The target is the Secretion system C-terminal sorting domain-containing protein from Flavobacteriaceae, possibly a single domain of it.

Target sequence: MKKIYILFLMTFCLLVSAQEKVVNLPMQNSNIPQIADFKLYPNPVADRTVYITTKENKAKDIVVYNIFGEVVLKQRLIAKQLNISKLIPGMYLMQVTENKKTVTRKLVVK

Starting nanobody, numbered sequentially like the target and not by an antibody scheme: QVQLQESGGGLVQAGGSLRLSCAASGSSLSTATVGWYRQAPGKLRELVAAILRGNIIYYADSVKGRFTISRDNAKNTVYLQMNSLKAEDTAVYYCNAIWKYSGREYDYWGQGTQVTVSS

In silico complex, binder last:
Amino acid sequence: MKKIYILFLMTFCLLVSAQEKVVNLPMQNSNIPQIADFKLYPNPVADRTVYITTKENKAKDIVVYNIFGEVVLKQRLIAKQLNISKLIPGMYLMQVTENKKTVTRKLVVK
Amino acid sequence: QVQLQESGGGLVQAGGSLRLSCAASGSSLSTATVGWYRQAPGKLRELVAAILRGNIIYYADSVKGRFTISRDNAKNTVYLQMNSLKAEDTAVYYCNAIWKYSGREYDYWGQGTQVTVSS
């Protein structure tokens, strides 16, 4: 009877280890969901336009936040050019979503 | 008067971990943008990580995957968990808090905490 109990405990530990491996796979930091070949340029930007390109080059949802976390630009972008002329000089965070993958980049406007 | 106090710096071996804390008094950090900056001798101060209102998070490429920023509103504290530390992470780390209140912008800095990574 105790030998069966020990087998259950050992089996339970193996299941826990397998669950940790499964949990750890999504937590593999080198696998943070990324948009392949994501480029945002120029950065810093002095002009009124930045370019956003990716490997897939599909439609993108763009959200730009100021340093206070307020949305200052929200746009669905089909082309590669984004007009930023309404952004004053400063530091911003840009979130770009393409095909349900999201990346966040620092944008510096001069 | 708002004050920011950094803590958790020190000497650590390469590959080790440290957790920095930025505790605020005199105002709540819950709606603040909190940034961790670092400055090594002879270098410009650089933004390492930031957490904005709504938990919008930024990491510099040099620390992405190794550092984690988080906010604990109950303790009025922002943390920087630093894992897999490298010699190039050696710097003074500064906490910065920025927010708006009643049409005014507030920008406060802590005094810094030294992080030294030995090989």

All structures and binding outcomes described here are computed predictions, not measurements.

## Mutant 1: Tyr58Phe

The first change is Tyr58Phe, in CDR2 of the binder. In the parent (the best design so far, here the starting nanobody), Tyr58 rests against Leu93 and Lys106, both on strands of the target.

In terms of predicted binding, Tyr58Phe is a large step backward, and the parent is kept. The mutant has no reliable docked structure. Phenylalanine differs from tyrosine only in lacking the hydroxyl, which suggests that this group matters, although no hydrogen bond from it appears in the parent.

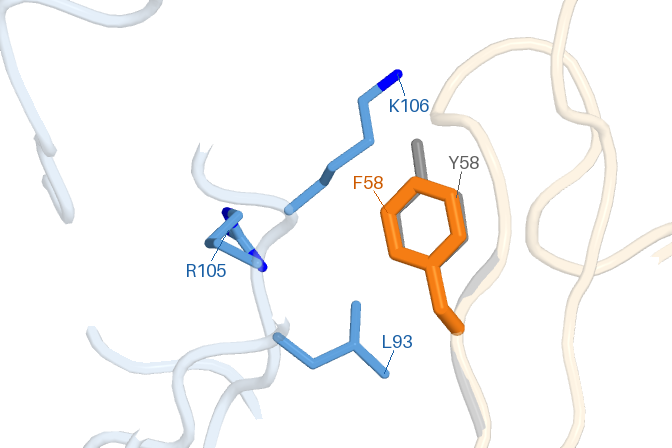
Tyr58Phe beside target Leu93, Arg105 and Lys106, with the old side chain in gray, the new one in orange and the target's residues in blue. In every panel, a dashed line is a polar contact in that particular model; the text follows the consensus of the predictions, so the two can differ.

## Mutant 2: Ile98Tyr

Ile98Tyr alters a CDR3 residue that lies against Ile67 and Phe68, two hydrophobic residues in a target loop.

With Ile98Tyr, the binder is predicted to hold the target far less avidly, so Ile98 stays. No convincing complex emerges. Tyrosine is longer than isoleucine and has a rigid ring with a polar tip, and it may simply not fit against this loop.

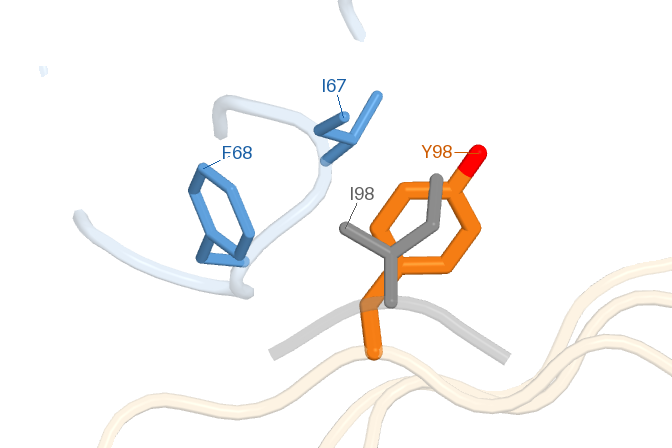
Ile98Tyr with target Ile67 and Phe68.

## Mutant 3: Tyr58Ile

Tyr58Ile puts a branched aliphatic side chain in place of the binder ring that touches target Leu93 and Lys106.

It would seem that Tyr58Ile leaves predicted affinity much lower, and the change is dropped. The mutant cannot be placed on the target with confidence. Isoleucine could in principle suit a leucine neighbor, but it lacks tyrosine's reach, flat face and hydroxyl, so hydrophobicity alone is probably not enough.

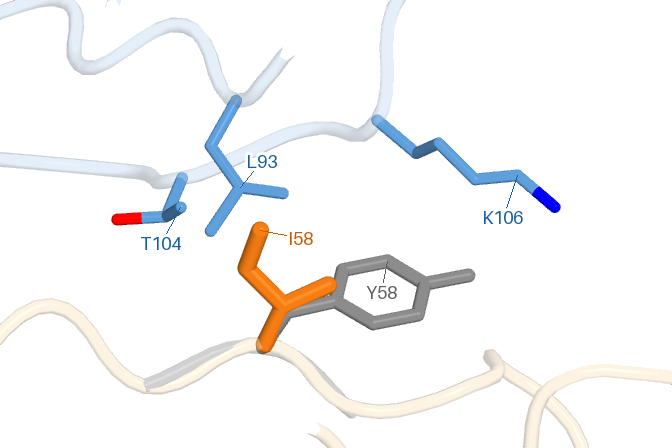
Tyr58Ile with target Leu93, Thr104 and Lys106.

## Mutant 4: Tyr58His

Tyr58His gives the binder a smaller, more polar ring where the tyrosine meets target Leu93 and Lys106.

This mutant's predicted binding is diminished, and the parent stands. Its docking is uncertain, though the setback is milder than with phenylalanine or isoleucine. A ring carrying polar atoms may be a partial imitation of tyrosine, but there are no dependable contacts to confirm this.

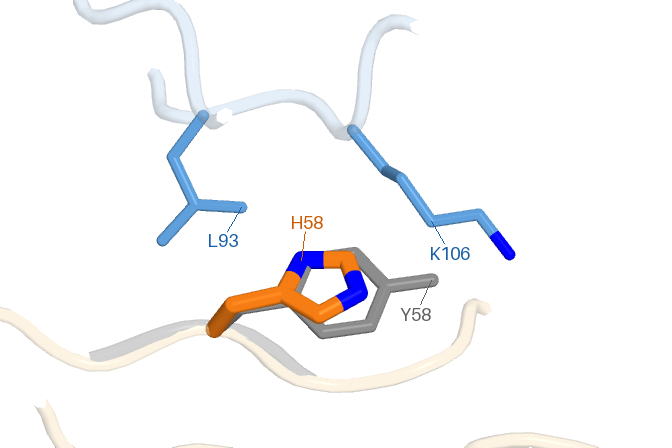
Tyr58His with target Leu93 and Lys106.

## Mutant 5: Ile56Gly

Ile56Gly removes the side chain of a CDR2 residue that leans on Tyr65, in a target strand.

For predicted binding, Ile56Gly is a major step back from the parent and is not carried forward. No trustworthy binding mode is found. Glycine offers nothing to cover the target's aromatic ring and also makes the backbone more flexible, and either effect could account for the loss.

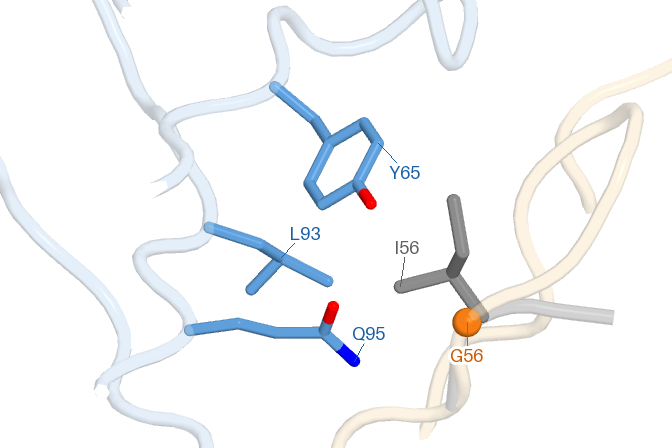
Ile56Gly with target Tyr65, Leu93 and Gln95.

## Mutant 6: Thr33His

Thr33His is in CDR1. The parent's threonine makes a hydrogen bond to the backbone of target Ile67 and also packs against that residue.

With Thr33His, the binder may well bind far less avidly, by prediction, and the threonine is retained. The modelled complex is unreliable. Histidine can form hydrogen bonds, but its polar atoms sit farther out on a bulky ring, which probably cannot be accommodated so near the target's backbone.

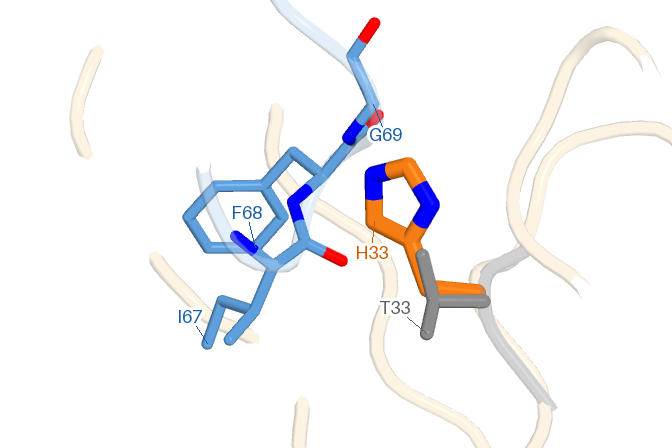
Thr33His with target Ile67, Phe68 and Gly69.

## Mutant 7: Tyr58Met

Tyr58Met swaps the binder's ring on target Leu93 and Lys106 for a flexible, largely nonpolar chain.

Tyr58Met appears to leave computed affinity far lower, so the parent is unchanged. The mutant settles into no credible position on the target. Methionine often adapts well to hydrophobic surfaces, and the result hints that this site favors a rigid, polar-tipped ring over adaptability.

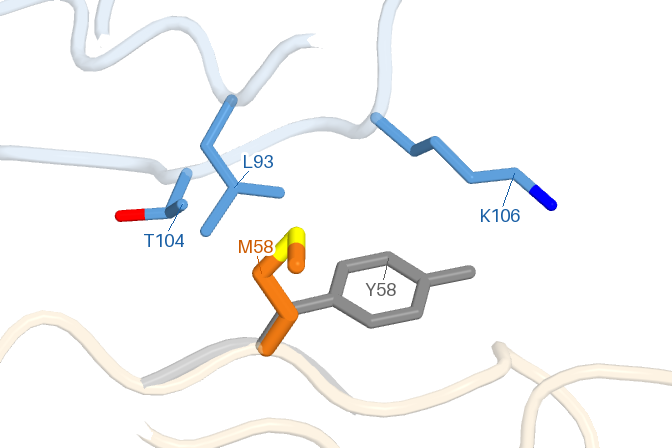
Tyr58Met with target Leu93, Thr104 and Lys106.

## Mutant 8: Tyr58Arg

Tyr58Arg introduces a long, positively charged side chain at the binder position that contacts target Leu93 and Lys106.

Predicted binding of this mutant is sharply diminished, and Tyr58 remains. Its placement on the target is too uncertain to give contacts. Arginine would bring its charge close to target Arg105 and Lys106, so repulsion is plausible. Uncharged replacements also do badly, however, and losing the tyrosine may be explanation enough.

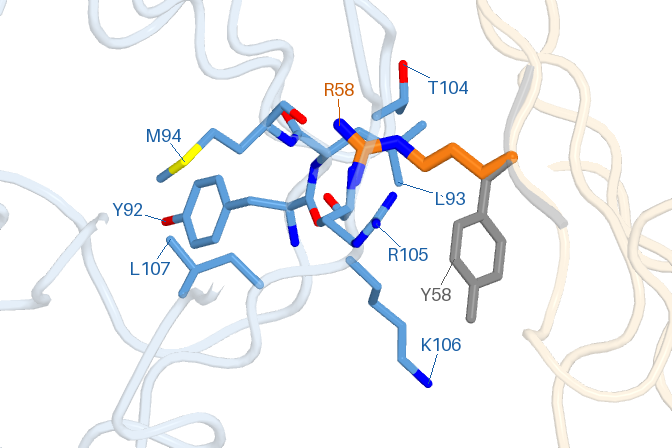
Tyr58Arg with nearby target residues, including Leu93, Thr104, Arg105 and Lys106.

## Mutant 9: Leu52Ile

Leu52Ile moves the branch point of a CDR2 side chain that sits against Gly69 in the target loop and Leu93 on a target strand.

In terms of modelled binding, Leu52Ile is a step backward, and the leucine is kept. Ile52 still touches Gly69 and Leu93, while the binder shifts and its Tyr58 picks up target Thr104. These contacts do not explain the decline. Branching next to the backbone may make for a poorer fit against the same partners.

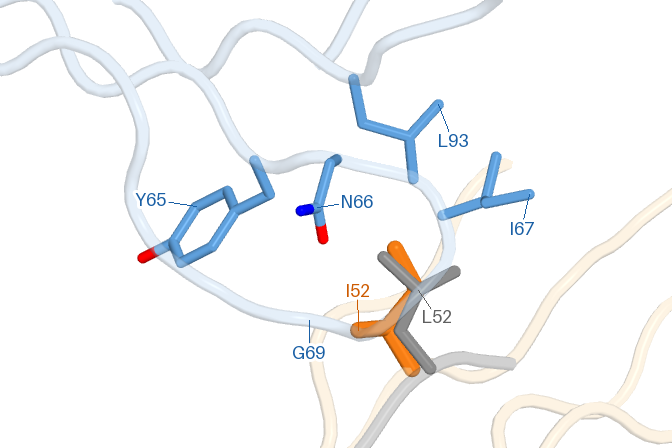
Leu52Ile with target Tyr65, Asn66, Ile67, Gly69 and Leu93.

## Mutant 10: Leu52Trp

Leu52Trp places the largest aromatic side chain where the binder's leucine meets target Gly69 and Leu93.

With Leu52Trp, the binder is expected to bind less avidly, and the change is set aside. No well-defined complex is obtained. A contact with glycine implies a close approach to the target's backbone, which may leave too little room for an indole ring.

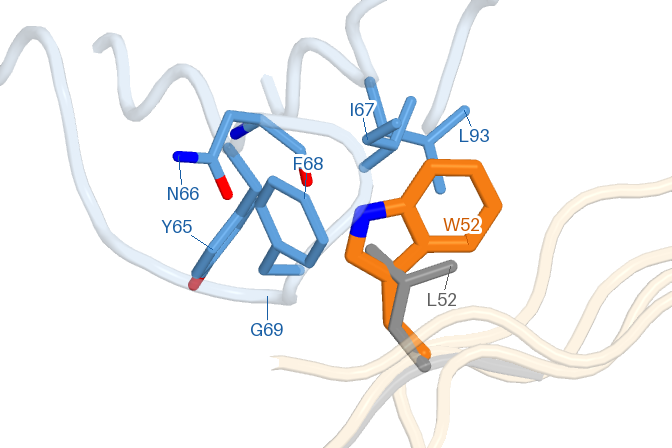
Leu52Trp with surrounding target residues, including Tyr65, Ile67, Gly69 and Leu93.

## Mutant 11: Thr33Leu

Thr33Leu substitutes a larger, purely hydrophobic residue for the binder threonine that touches target Ile67 and hydrogen bonds to its backbone.

It would seem that Thr33Leu lowers predicted affinity greatly, so the parent carries on. The mutant has no dependable docked arrangement. Leucine's side chain cannot make the hydrogen bond and, like histidine, adds bulk. Together the two results point to a need for something small and polar.

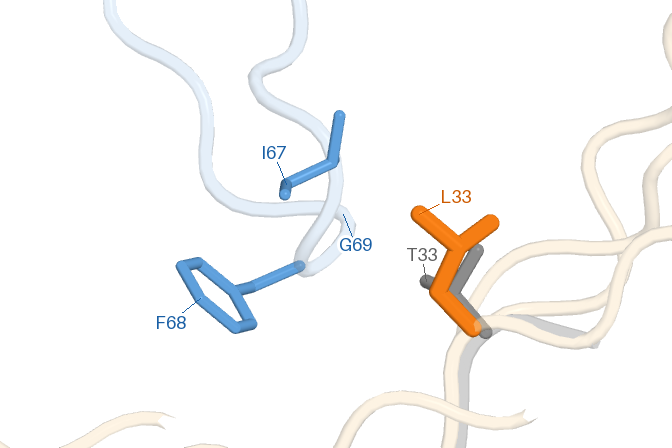
Thr33Leu with target Ile67, Phe68 and Gly69.

## Mutant 12: Ile57Val

Ile57Val takes one carbon off a CDR2 residue that only grazes target Thr104.

The mutant's predicted binding is preserved at about the parent's level, and with no clear gain the change is not adopted. Val57 also just brushes Thr104. The binder moves, bringing its Leu52 against target Tyr65, without evident benefit. Position 57 probably contributes too little to the interface for such a small change to matter.

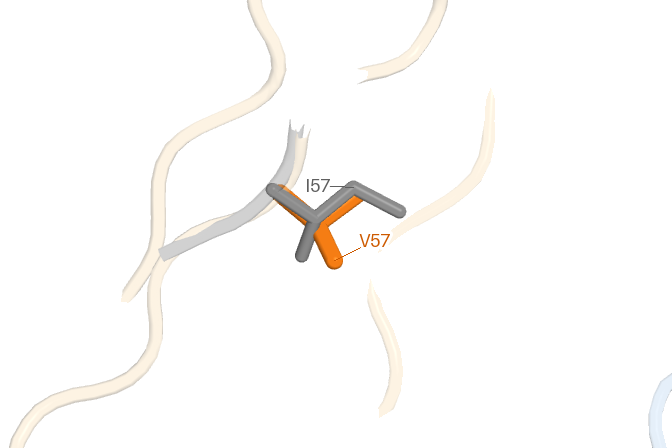
Ile57Val, with no target residue near enough to be drawn.

## Mutant 13: Leu52Asn

Leu52Asn replaces the binder leucine on target Gly69 and Leu93 with a polar residue of similar shape.

As far as predicted binding goes, Leu52Asn falls a long way behind the parent and is discarded. Its position on the target is unresolved. Burying an amide against a nonpolar surface costs hydration with little in return, a likely reason why asparagine fares worse than either hydrophobic replacement.

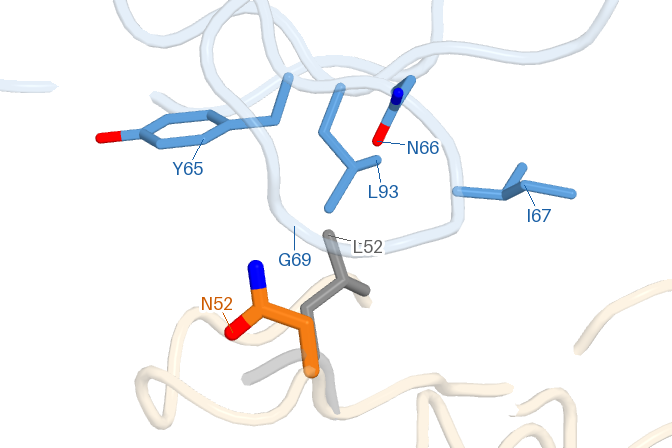
Leu52Asn with target Tyr65, Asn66, Ile67, Gly69 and Leu93.

## Mutant 14: Ile98Val

Ile98Val shortens the CDR3 side chain that rests on target Ile67 and Phe68, keeping its branched, nonpolar character.

With Ile98Val, the binder may well bind more avidly, according to the prediction, and this mutant becomes the parent. Val98 keeps the contact with Ile67 but loses Phe68, and the binder shifts so that its Leu52 reaches target Tyr65. That new contact also appears with Ile57Val, so it is unlikely to be the whole reason. A smaller side chain may let the binder sit more comfortably against the loop, which would fit the poor result with tyrosine here.

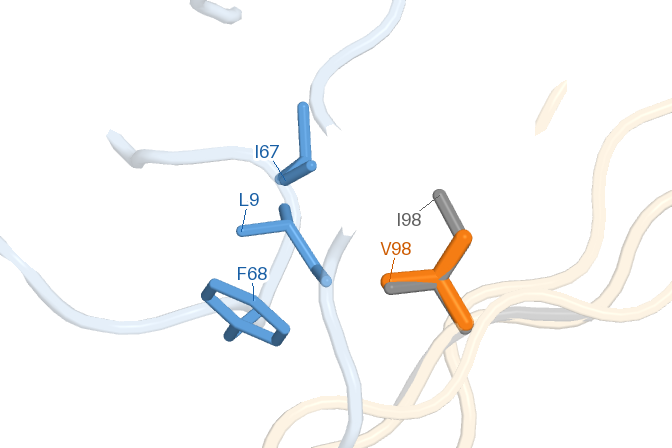
Ile98Val with target Leu9, Ile67 and Phe68.

## Mutant 15: Ile56Pro

Ile56Pro is made in the parent carrying Val98, where the binder's Ile56 contacts both Tyr65 and Gln95 of the target.

Ile56Pro seems to leave predicted affinity lower, so the Val98 parent stays. Pro56 keeps Tyr65 but no longer reaches Gln95. The binder repositions, and its Lys100 gains packing against target Glu70, evidently not enough to compensate. Proline is more compact than isoleucine and constrains the backbone. As with glycine, less side-chain coverage or an altered CDR2 shape could be responsible.

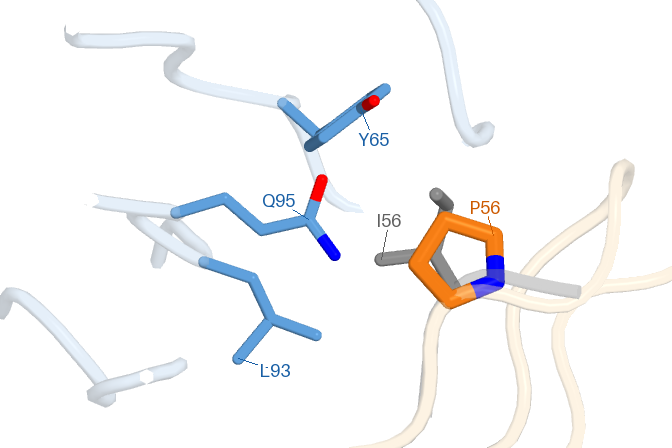
Ile56Pro with target Tyr65, Leu93 and Gln95.

## Mutant 16: Thr33Ser

Thr33Ser, also made in the Val98 parent, removes a methyl group from the binder residue that packs against target Ile67 and hydrogen bonds to its backbone.

This mutant's predicted binding is enhanced, and the change is kept. Ser33 holds on to the hydrogen bond but gives up the packing. The binder shifts again, and its Leu52 leaves target Tyr65. The contacts lost do not themselves explain a gain. Possibly the hydroxyl is the useful part and is better positioned without the methyl, in keeping with the losses from the bulkier histidine and leucine.

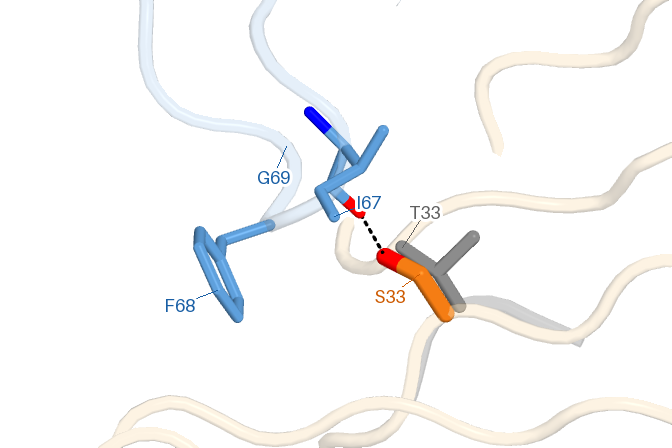
Thr33Ser with target Ile67, Phe68 and Gly69.

## What the target favors

The best design is the starting nanobody with Thr33Ser/Ile98Val. It is predicted to bind far better than the start, though its modelled interface is only moderately confident.

Final sequence: QVQLQESGGGLVQAGGSLRLSCAASGSSLSTASVGWYRQAPGKLRELVAAILRGNIIYYADSVKGRFTISRDNAKNTVYLQMNSLKAEDTAVYYCNAVWKYSGREYDYWGQGTQVTVSS

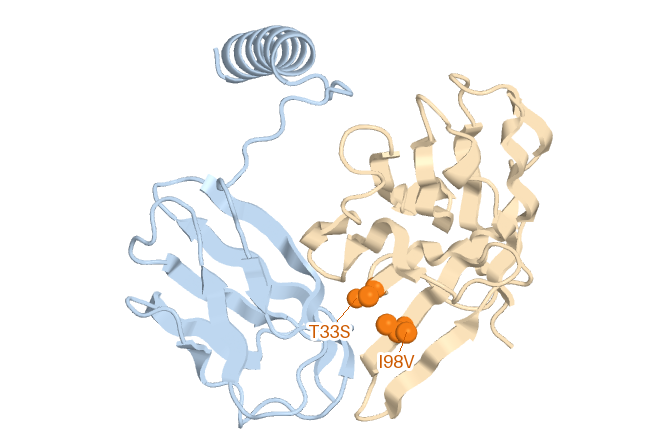
The final complex, with the target in pale blue, the binder in pale orange and the changed side chains, Ser33 and Val98, as orange spheres.

At the target loop from Ile67 to Glu70, the predictions favor small binder side chains. Position 33 does best with serine, which hydrogen bonds to the Ile67 backbone. Position 98 does best with valine, which touches both Ile67 and Phe68 in the final model. Binder Lys100 and Glu105 also lie against Phe68, and Lys100 forms a salt bridge with target Glu70, but neither has been varied.

Across the target's strands, the predictions favor the original CDR2 residues. Leucine at binder position 52 covers Ile67, Gly69 and Leu93, and isoleucine at 56 covers Tyr65. Tyrosine at 58 lies on Leu93, Arg105 and Lys106, and none of the replacements tried matches it. Position 57 tolerates valine. In the binder's framework, Leu47 touches target Met91, and Lys64 sits near the like-charged target Arg105, with the effect of each untested.

The changes to avoid, by these predictions, are added bulk at binder positions 33 and 98, a polar, oversized or differently branched residue at 52, glycine or proline at 56, and loss of the tyrosine at 58.